# Side-chain swaps in a peroxiredoxin minibinder

The starting design is a 69-residue minibinder that lays its first helix against the target, peroxiredoxin.

Target sequence: MSKLAIIVREDAYDRILTPLAFAYLGTASDMEVDMLFVNWAAKILTKGGAENLKVSQEHEGSDEMVKAKVAEAGLSTDIYENIKTLKATGKVRMYVCSLAASIFGVTRENLVPEAEDIVGATWFLLEKAEKADTVLTF

Starting binder: QKEKEFNFKGAKGINYAIFLIQADEDAPGNPELRKKIKEKMRRILEGDPSKLTEEQKKVWEKLKEYLKQ

Co-folded model of the target and the binder:
Amino acid sequence: MSKLAIIVREDAYDRILTPLAFAYLGTASDMEVDMLFVNWAAKILTKGGAENLKVSQEHEGSDEMVKAKVAEAGLSTDIYENIKTLKATGKVRMYVCSLAASIFGVTRENLVPEAEDIVGATWFLLEKAEKADTVLTF
Amino acid sequence: QKEKEFNFKGAKGINYAIFLIQADEDAPGNPELRKKIKEKMRRILEGDPSKLTEEQKKVWEKLKEYLKQ
């Protein structure tokens, strides 16, 4: 079974769609997917943290248009619903980087249940990324 | 690790449907993978579509039509 590692850096609504799409496609293609949420993206995996994400600054003002197009394509506009769906496949593990957790106030107590744990970036690099067939960063 | 079974249906699985179609279309040279993808599609269609949004119902119908091919 092929392994995909994804690093997710950004919490902008429009930018998060791509790593979620690749996670979906990886599981559809019989891959095991490990995702590390770093920087601002770490907060996405907190309770309520995927709510009300804004589009990126360079596309400011497009939030309603983007959500309408996402819904038109048949994908849930709710980022947390997509996180729940990915977990439910049984093929996706989502982690929060420990440094990002320290900076942005992510704790094991405020993690969503779909998140596996807070882990060190070195652990992810050596145990997941280095052993993956494909590594993508968004 | 324990074998994980894909087991969600209907509205819970419909977010996955568009990606299943895309993956199947992209993998014509891998018949074993395509069989697994189509089984996931069938599992979604075993569910109850009544809770789907209008946009999701369009995807549901695309999925049904796709499997007839």

That helix meets the target around Tyr24, Leu25, Ala28 and Thr85. The binder's opening loop reaches target Thr89, its second helix target Ser29 and Asp30, and its third target Gly74. All structures and binding effects here are computed, not measured. Each trial makes swaps in the reference, the best binder so far.

## Lys12Leu

Q: Binder Lys12 only grazes target Thr85. What does leucine do here?

A: The variant is predicted to bind more tightly and becomes the reference. Leu12 packs against target Lys84, and binder Ile18 gains contact with target Gly74 and Leu75. Leucine probably suits the hydrocarbon stem of Lys84 while removing a like charge.

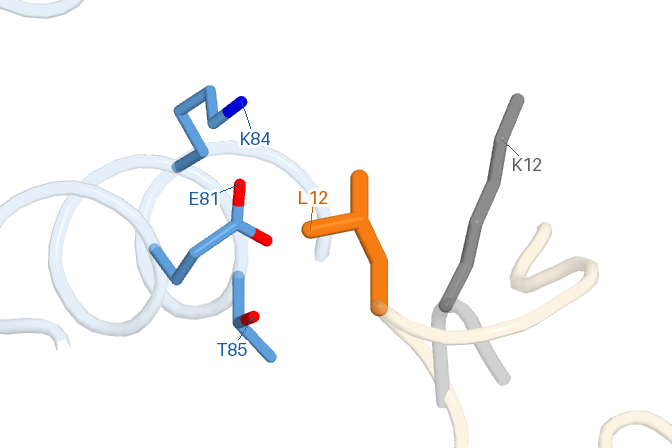
Lys12Leu beside target Glu81, Lys84 and Thr85, with the old side chain gray, the new one orange and target residues blue. These views use one predicted model apiece and draw its polar contacts as dashes; the text goes by what most predictions agree on, which may be fewer bonds.

## Leu33Gln

Q: Binder Leu33 rests on target Ser29 and Asp30. How does glutamine compare?

A: It is a poorer predicted binder. Gln33 barely reaches Ser29, and the lost packing seems to outweigh gains elsewhere, including a salt bridge from binder Lys40 to target Asp30.

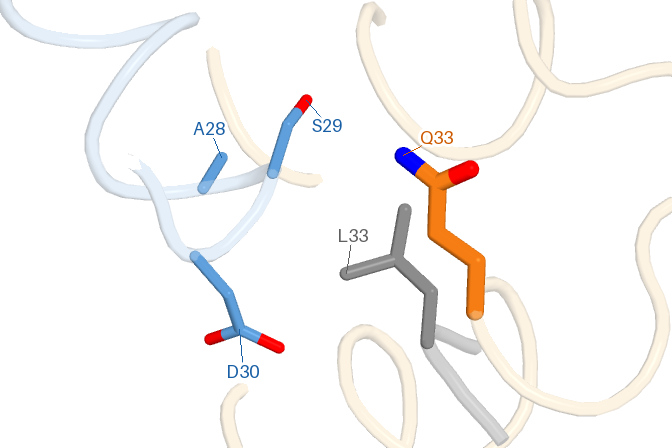
Leu33Gln near target Ala28, Ser29 and Asp30.

## Lys2Gln + Asn15Phe

Q: Binder Lys2 brushes target Lys87 and Gly90, while Asn15 hydrogen-bonds to target Thr85. What follows from swapping both?

A: The pair ranks lower. Gln2 has no stable contact, and Phe15 lies against target Leu75 and Ser76. Losing the hydrogen bond may be the cost, though neither swap is tested alone.

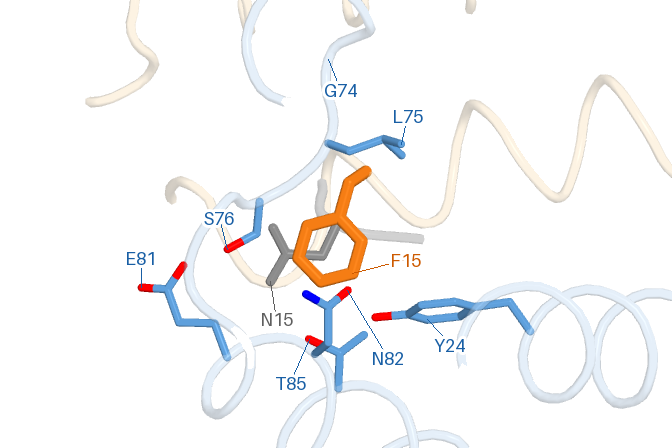
Asn15Phe with target Leu75, Ser76 and Thr85.

## Gly13Met + Lys36Arg

Q: Binder Gly13 makes no lasting contact, and Lys36 forms a salt bridge with target Asp30. How do larger residues fare?

A: Together they are predicted to strengthen binding, and both are carried forward. Met13 covers target Thr85 and Ala88. Arg36 keeps the bridge and packs against Asp30, which binder Lys40 also pairs with. Added nonpolar contact, better charge pairing or both could be responsible.

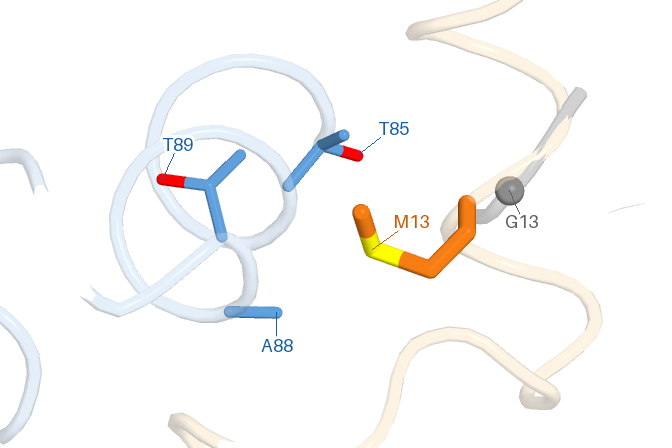
Gly13Met beside target Thr85, Ala88 and Thr89.

## Glu5Tyr + Gln22Glu + Lys40Gln

Q: Binder Glu5 skims target Ala88, Thr89 and Gly90, Gln22 sits on target Leu25, and Lys40 pairs with target Asp30. What do these swaps do?

A: The design ranks far lower, and its pose shifts. Tyr5 finds no steady partner, Glu22 stays on Leu25, and Gln40 only grazes target Thr27 and Ala28. Plausible causes include the lost salt bridge and a new charge beside nonpolar Leu25.

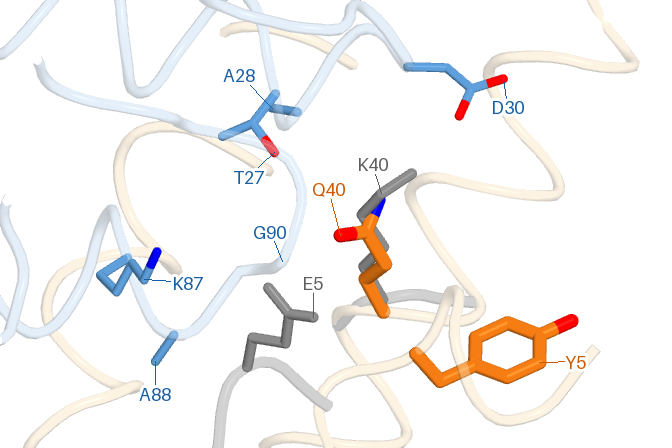
Lys40Gln and Glu5Tyr with target Thr27, Ala28, Asp30 and Ala88.

## Lys2Val + Arg36Phe

Q: Binder Lys2 has no stable contact, while Arg36 forms a salt bridge with target Asp30. What if both become nonpolar?

A: Predicted binding is far weaker, and no reliable pose emerges. Phenylalanine cannot pair with a carboxylate, making Arg36Phe the likelier cause.

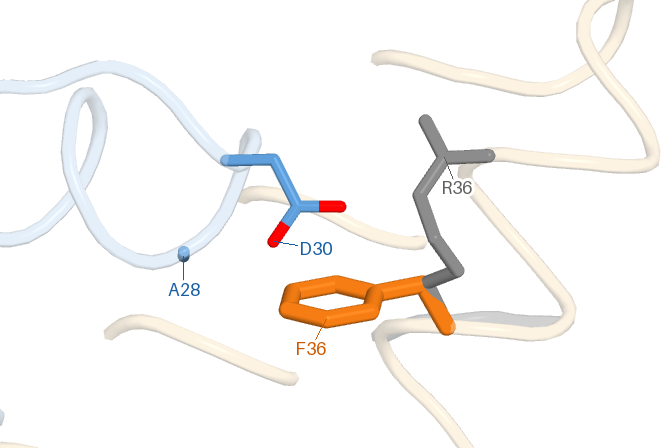
Arg36Phe near target Ala28 and Asp30, overlaid on the reference pose.

## Phe6Tyr + Leu12Tyr + Arg36Gln

Q: Binder Phe6 brushes target Ala88, and Arg36 pairs with target Asp30. Leu12 now packs against target Glu81, Lys84 and Thr85, with a backbone hydrogen bond to Thr85. How does this trio fare?

A: It is predicted to bind more weakly. Tyr6 has no steady contact, Tyr12 keeps only Lys84, and both salt bridges to Asp30 disappear. Any of these losses could contribute.

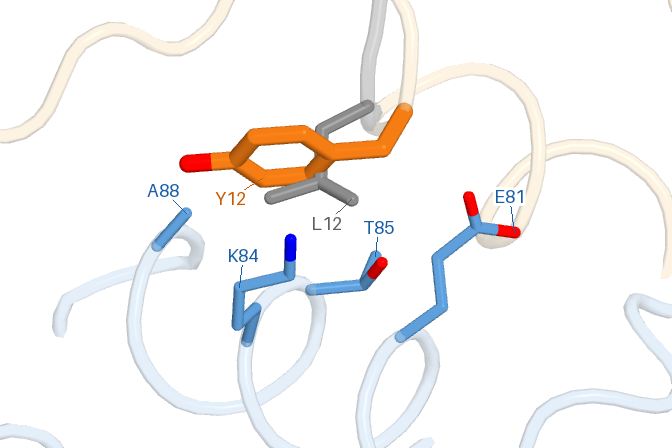
Leu12Tyr beside target Glu81, Lys84, Thr85 and Ala88.

## Phe19Leu + Ala23Leu + Lys40His

Q: Binder Phe19 nestles among target Ala21, Tyr24, Leu25 and Leu75. Ala23 lightly touches target Leu25, Ala28 and Ser29, and Lys40 pairs with target Asp30. What happens here?

A: This is a much poorer predicted binder, with no dependable pose. Leu19 may underfill the ring's space, Leu23 may crowd the target, and the mostly neutral histidine may give up the salt bridge.

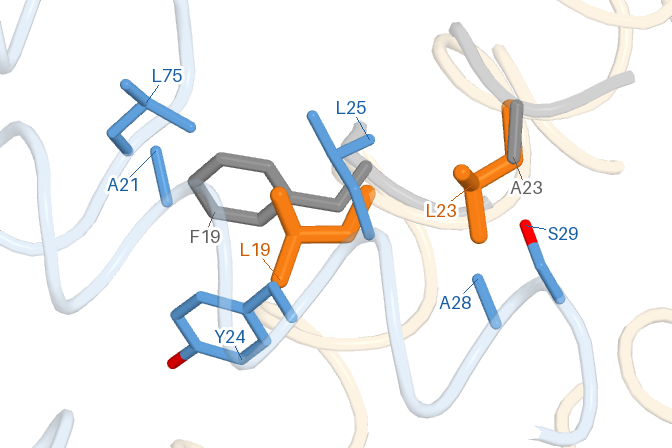
Phe19Leu and Ala23Leu near target Tyr24, Leu25, Ala28 and Leu75, overlaid on the reference pose.

## Leu12Asp

Q: Binder Leu12 lies against target Glu81, Lys84 and Thr85. What does an acidic residue do?

A: The swap is predicted to weaken binding. Asp12 hardly touches Thr85, and binder Asn15 loses its hydrogen bond and packing with Glu81. Aspartate probably offers too little nonpolar surface and may be repelled by Glu81.

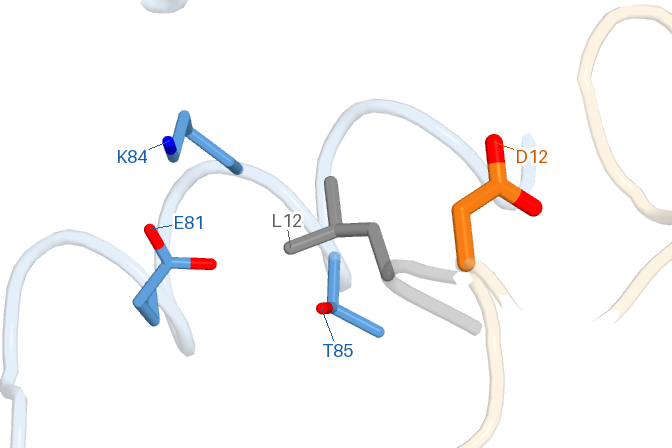
Leu12Asp beside target Glu81, Lys84 and Thr85.

## Leu12Met + Val59Ala

Q: Binder Leu12 meets target Glu81, Lys84 and Thr85, and Val59 rests on target Gly74. How do other nonpolar residues compare?

A: The pair ranks much lower. Met12 retains only Thr85, Ala59 loses Gly74, and binder Met13 and Asn15 shed contacts too. Shape seems to matter as well as hydrophobicity, although the two effects cannot be separated.

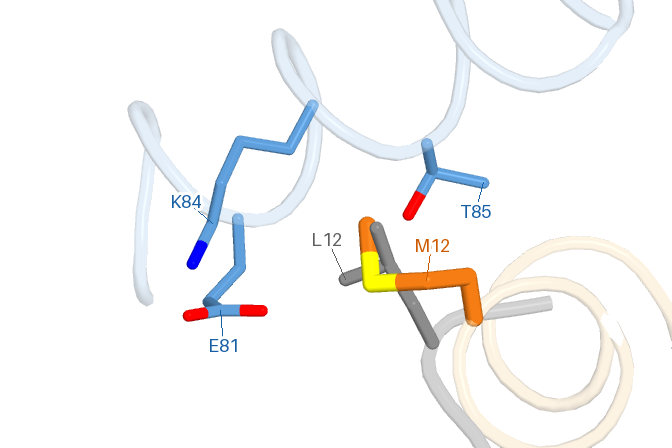
Leu12Met beside target Glu81, Lys84 and Thr85.

## Ile18Lys + Ala23Leu

Q: Binder Ile18 covers target Gly74 and Leu75, while Ala23 skims target Leu25, Ala28 and Ser29. What is the result of swapping both?

A: The variant is predicted to bind far more weakly and cannot be placed with confidence. A charge on a nonpolar patch and extra bulk at position 23 are both possible reasons.

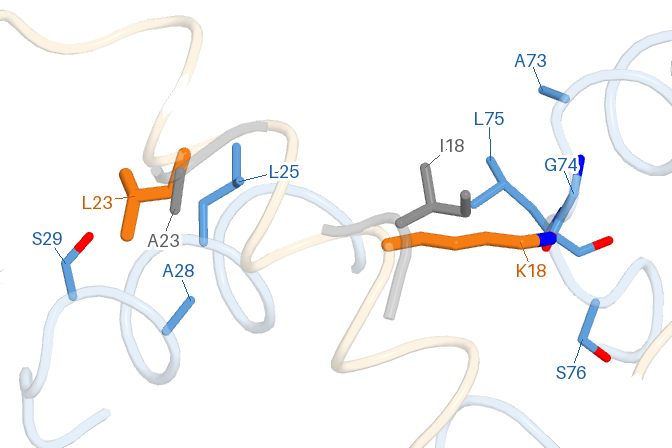
Ile18Lys and Ala23Leu near target Leu25, Ala28, Gly74 and Leu75, overlaid on the reference pose.

## Phe6Met

Q: Binder Phe6 just brushes target Ala88. What does methionine change?

A: Predicted binding is about the same, so the reference stays. Met6 touches Ala88 just as lightly, suggesting that the ring contributes little.

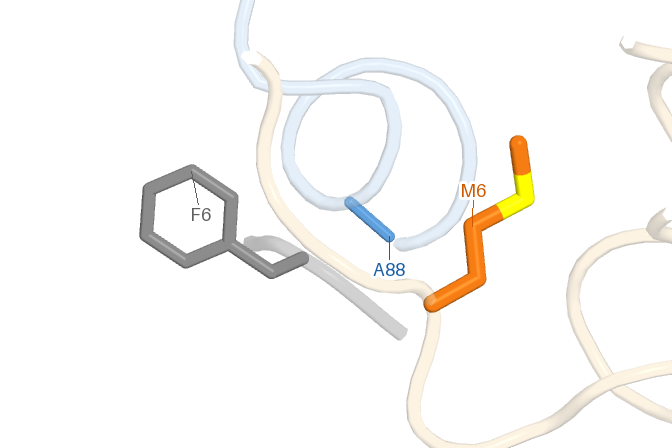
Phe6Met near target Ala88, with the old binder overlaid on the new pose.

## Lys4Pro

Q: Binder Lys4, in the opening loop, has no lasting target contact. What does proline do?

A: The ranking is essentially unchanged, and the swap is not kept. Pro4 also stays clear of the target, which probably explains why.

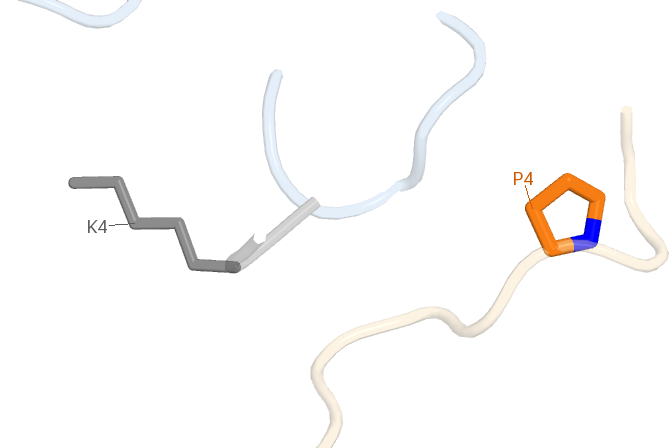
Lys4Pro, with the old binder overlaid on the new pose and no target residue close enough to draw.

## Tyr16Phe + Ala23Thr + Leu33Thr

Q: Binder Tyr16 packs against target Tyr24, Thr27, Ala28 and Thr89, and hydrogen-bonds to the backbone of Thr27 and Ala28. Ala23 grazes target Leu25, Ala28 and Ser29, and Leu33 rests on Ser29. How do these swaps fare?

A: They are predicted to weaken binding greatly, leaving no trustworthy pose. Phenylalanine lacks tyrosine's hydrogen-bonding hydroxyl, but either threonine could also fit poorly.

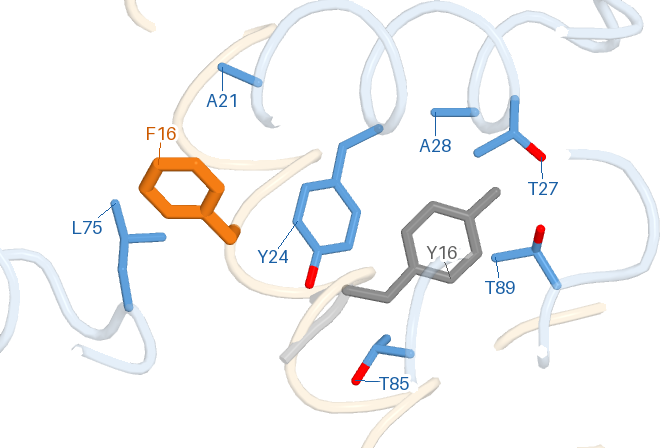
Tyr16Phe near target Tyr24, Thr27, Ala28 and Thr89, overlaid on the reference pose.

## Ile18Lys

Q: Binder Ile18 covers target Gly74 and Leu75. What does lysine do alone?

A: It ranks lower. Lys18 keeps Leu75 but loses Gly74, so a branched nonpolar residue seems to fit better. The drop is smaller than with Ala23Leu included, suggesting that Leu23 adds its own penalty.

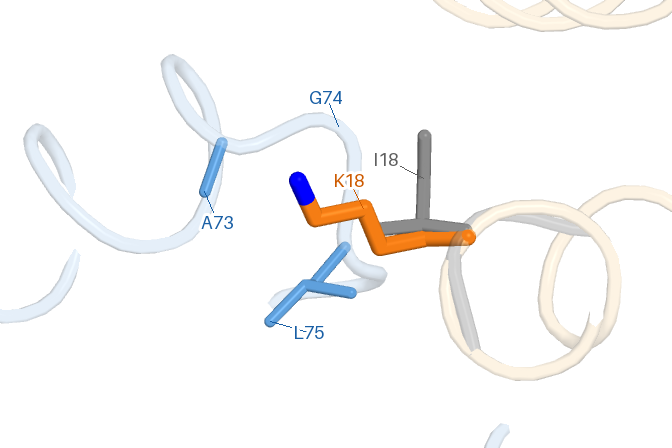
Ile18Lys beside target Ala73, Gly74 and Leu75.

## Leu12Tyr + Arg36Tyr

Q: Binder Leu12 meets target Glu81, Lys84 and Thr85, and Arg36 pairs with target Asp30. How do tyrosines compare?

A: The result is a far poorer predicted binder. Tyr12 only skims target Lys84, Thr85 and Ala88, and binder Asn15 loses Glu81. Tyr36 touches Asp30, but both salt bridges vanish. Poorer packing and lost charge pairing may both count.

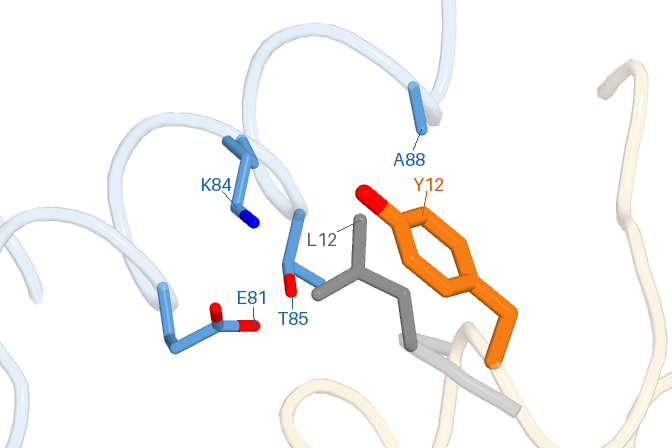
Leu12Tyr beside target Glu81, Lys84, Thr85 and Ala88.

## Gln1Asn + Phe6Met + Phe19Tyr

Q: Binder Gln1 has no stable contact, Phe6 brushes target Ala88, and Phe19 sits among target Ala21, Tyr24, Leu25 and Leu75. What do these swaps yield?

A: The design is predicted to bind more tightly and becomes the reference. Asn1 remains free, Met6 packs against target Thr89, and Tyr19 keeps the same neighbors. Phe6Met alone made little difference, so Tyr19 may contribute, but the contacts do not settle the cause.

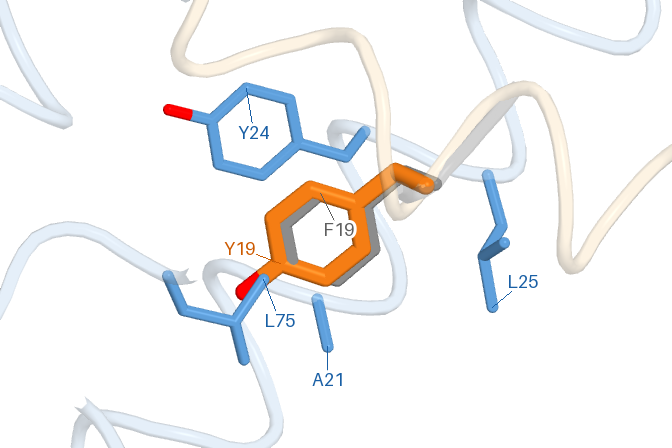
Phe19Tyr among target Ala21, Tyr24, Leu25 and Leu75.

## What the target wants from a binder

The best design carries Gln1Asn + Phe6Met + Lys12Leu + Gly13Met + Lys36Arg + Phe19Tyr. It ranks far higher than the start and has a confidently predicted interface.

Final binder: NKEKEMNFKGALMINYAIYLIQADEDAPGNPELRKRIKEKMRRILEGDPSKLTEEQKKVWEKLKEYLKQ

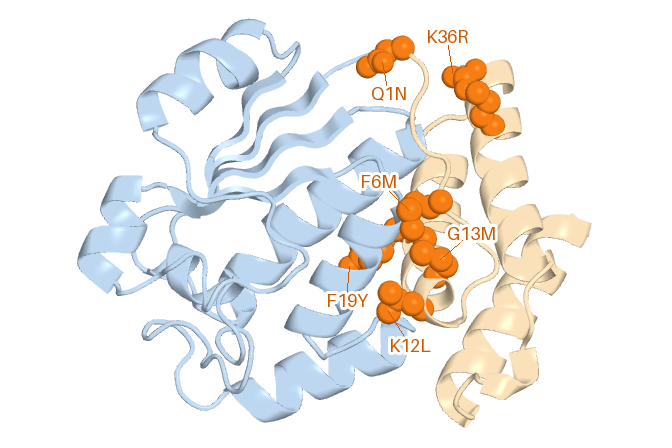
The final complex, with the target pale blue, the binder pale orange and side chains that differ from the start as orange spheres.

The predictions favor an interface carried by the binder's first helix: leucine at 12 against target Lys84 and Thr85, isoleucine at 18 over target Gly74 and Leu75, and a small residue at 23. Evidence from combined swaps also favors methionine at 13, hydrogen-bonding Asn15 and Tyr16, and an aromatic ring at 19 against target Tyr24 and Leu25.

Beyond that helix, they favor leucine at 33 on target Ser29 and, less directly, valine at 59 on target Gly74 and positive charges at 36 and 40 for target Asp30. Binder positions 4 and 6 appear tolerant. They disfavor charge at 12 or 18, bulk at 23, and giving up the salt bridges to Asp30.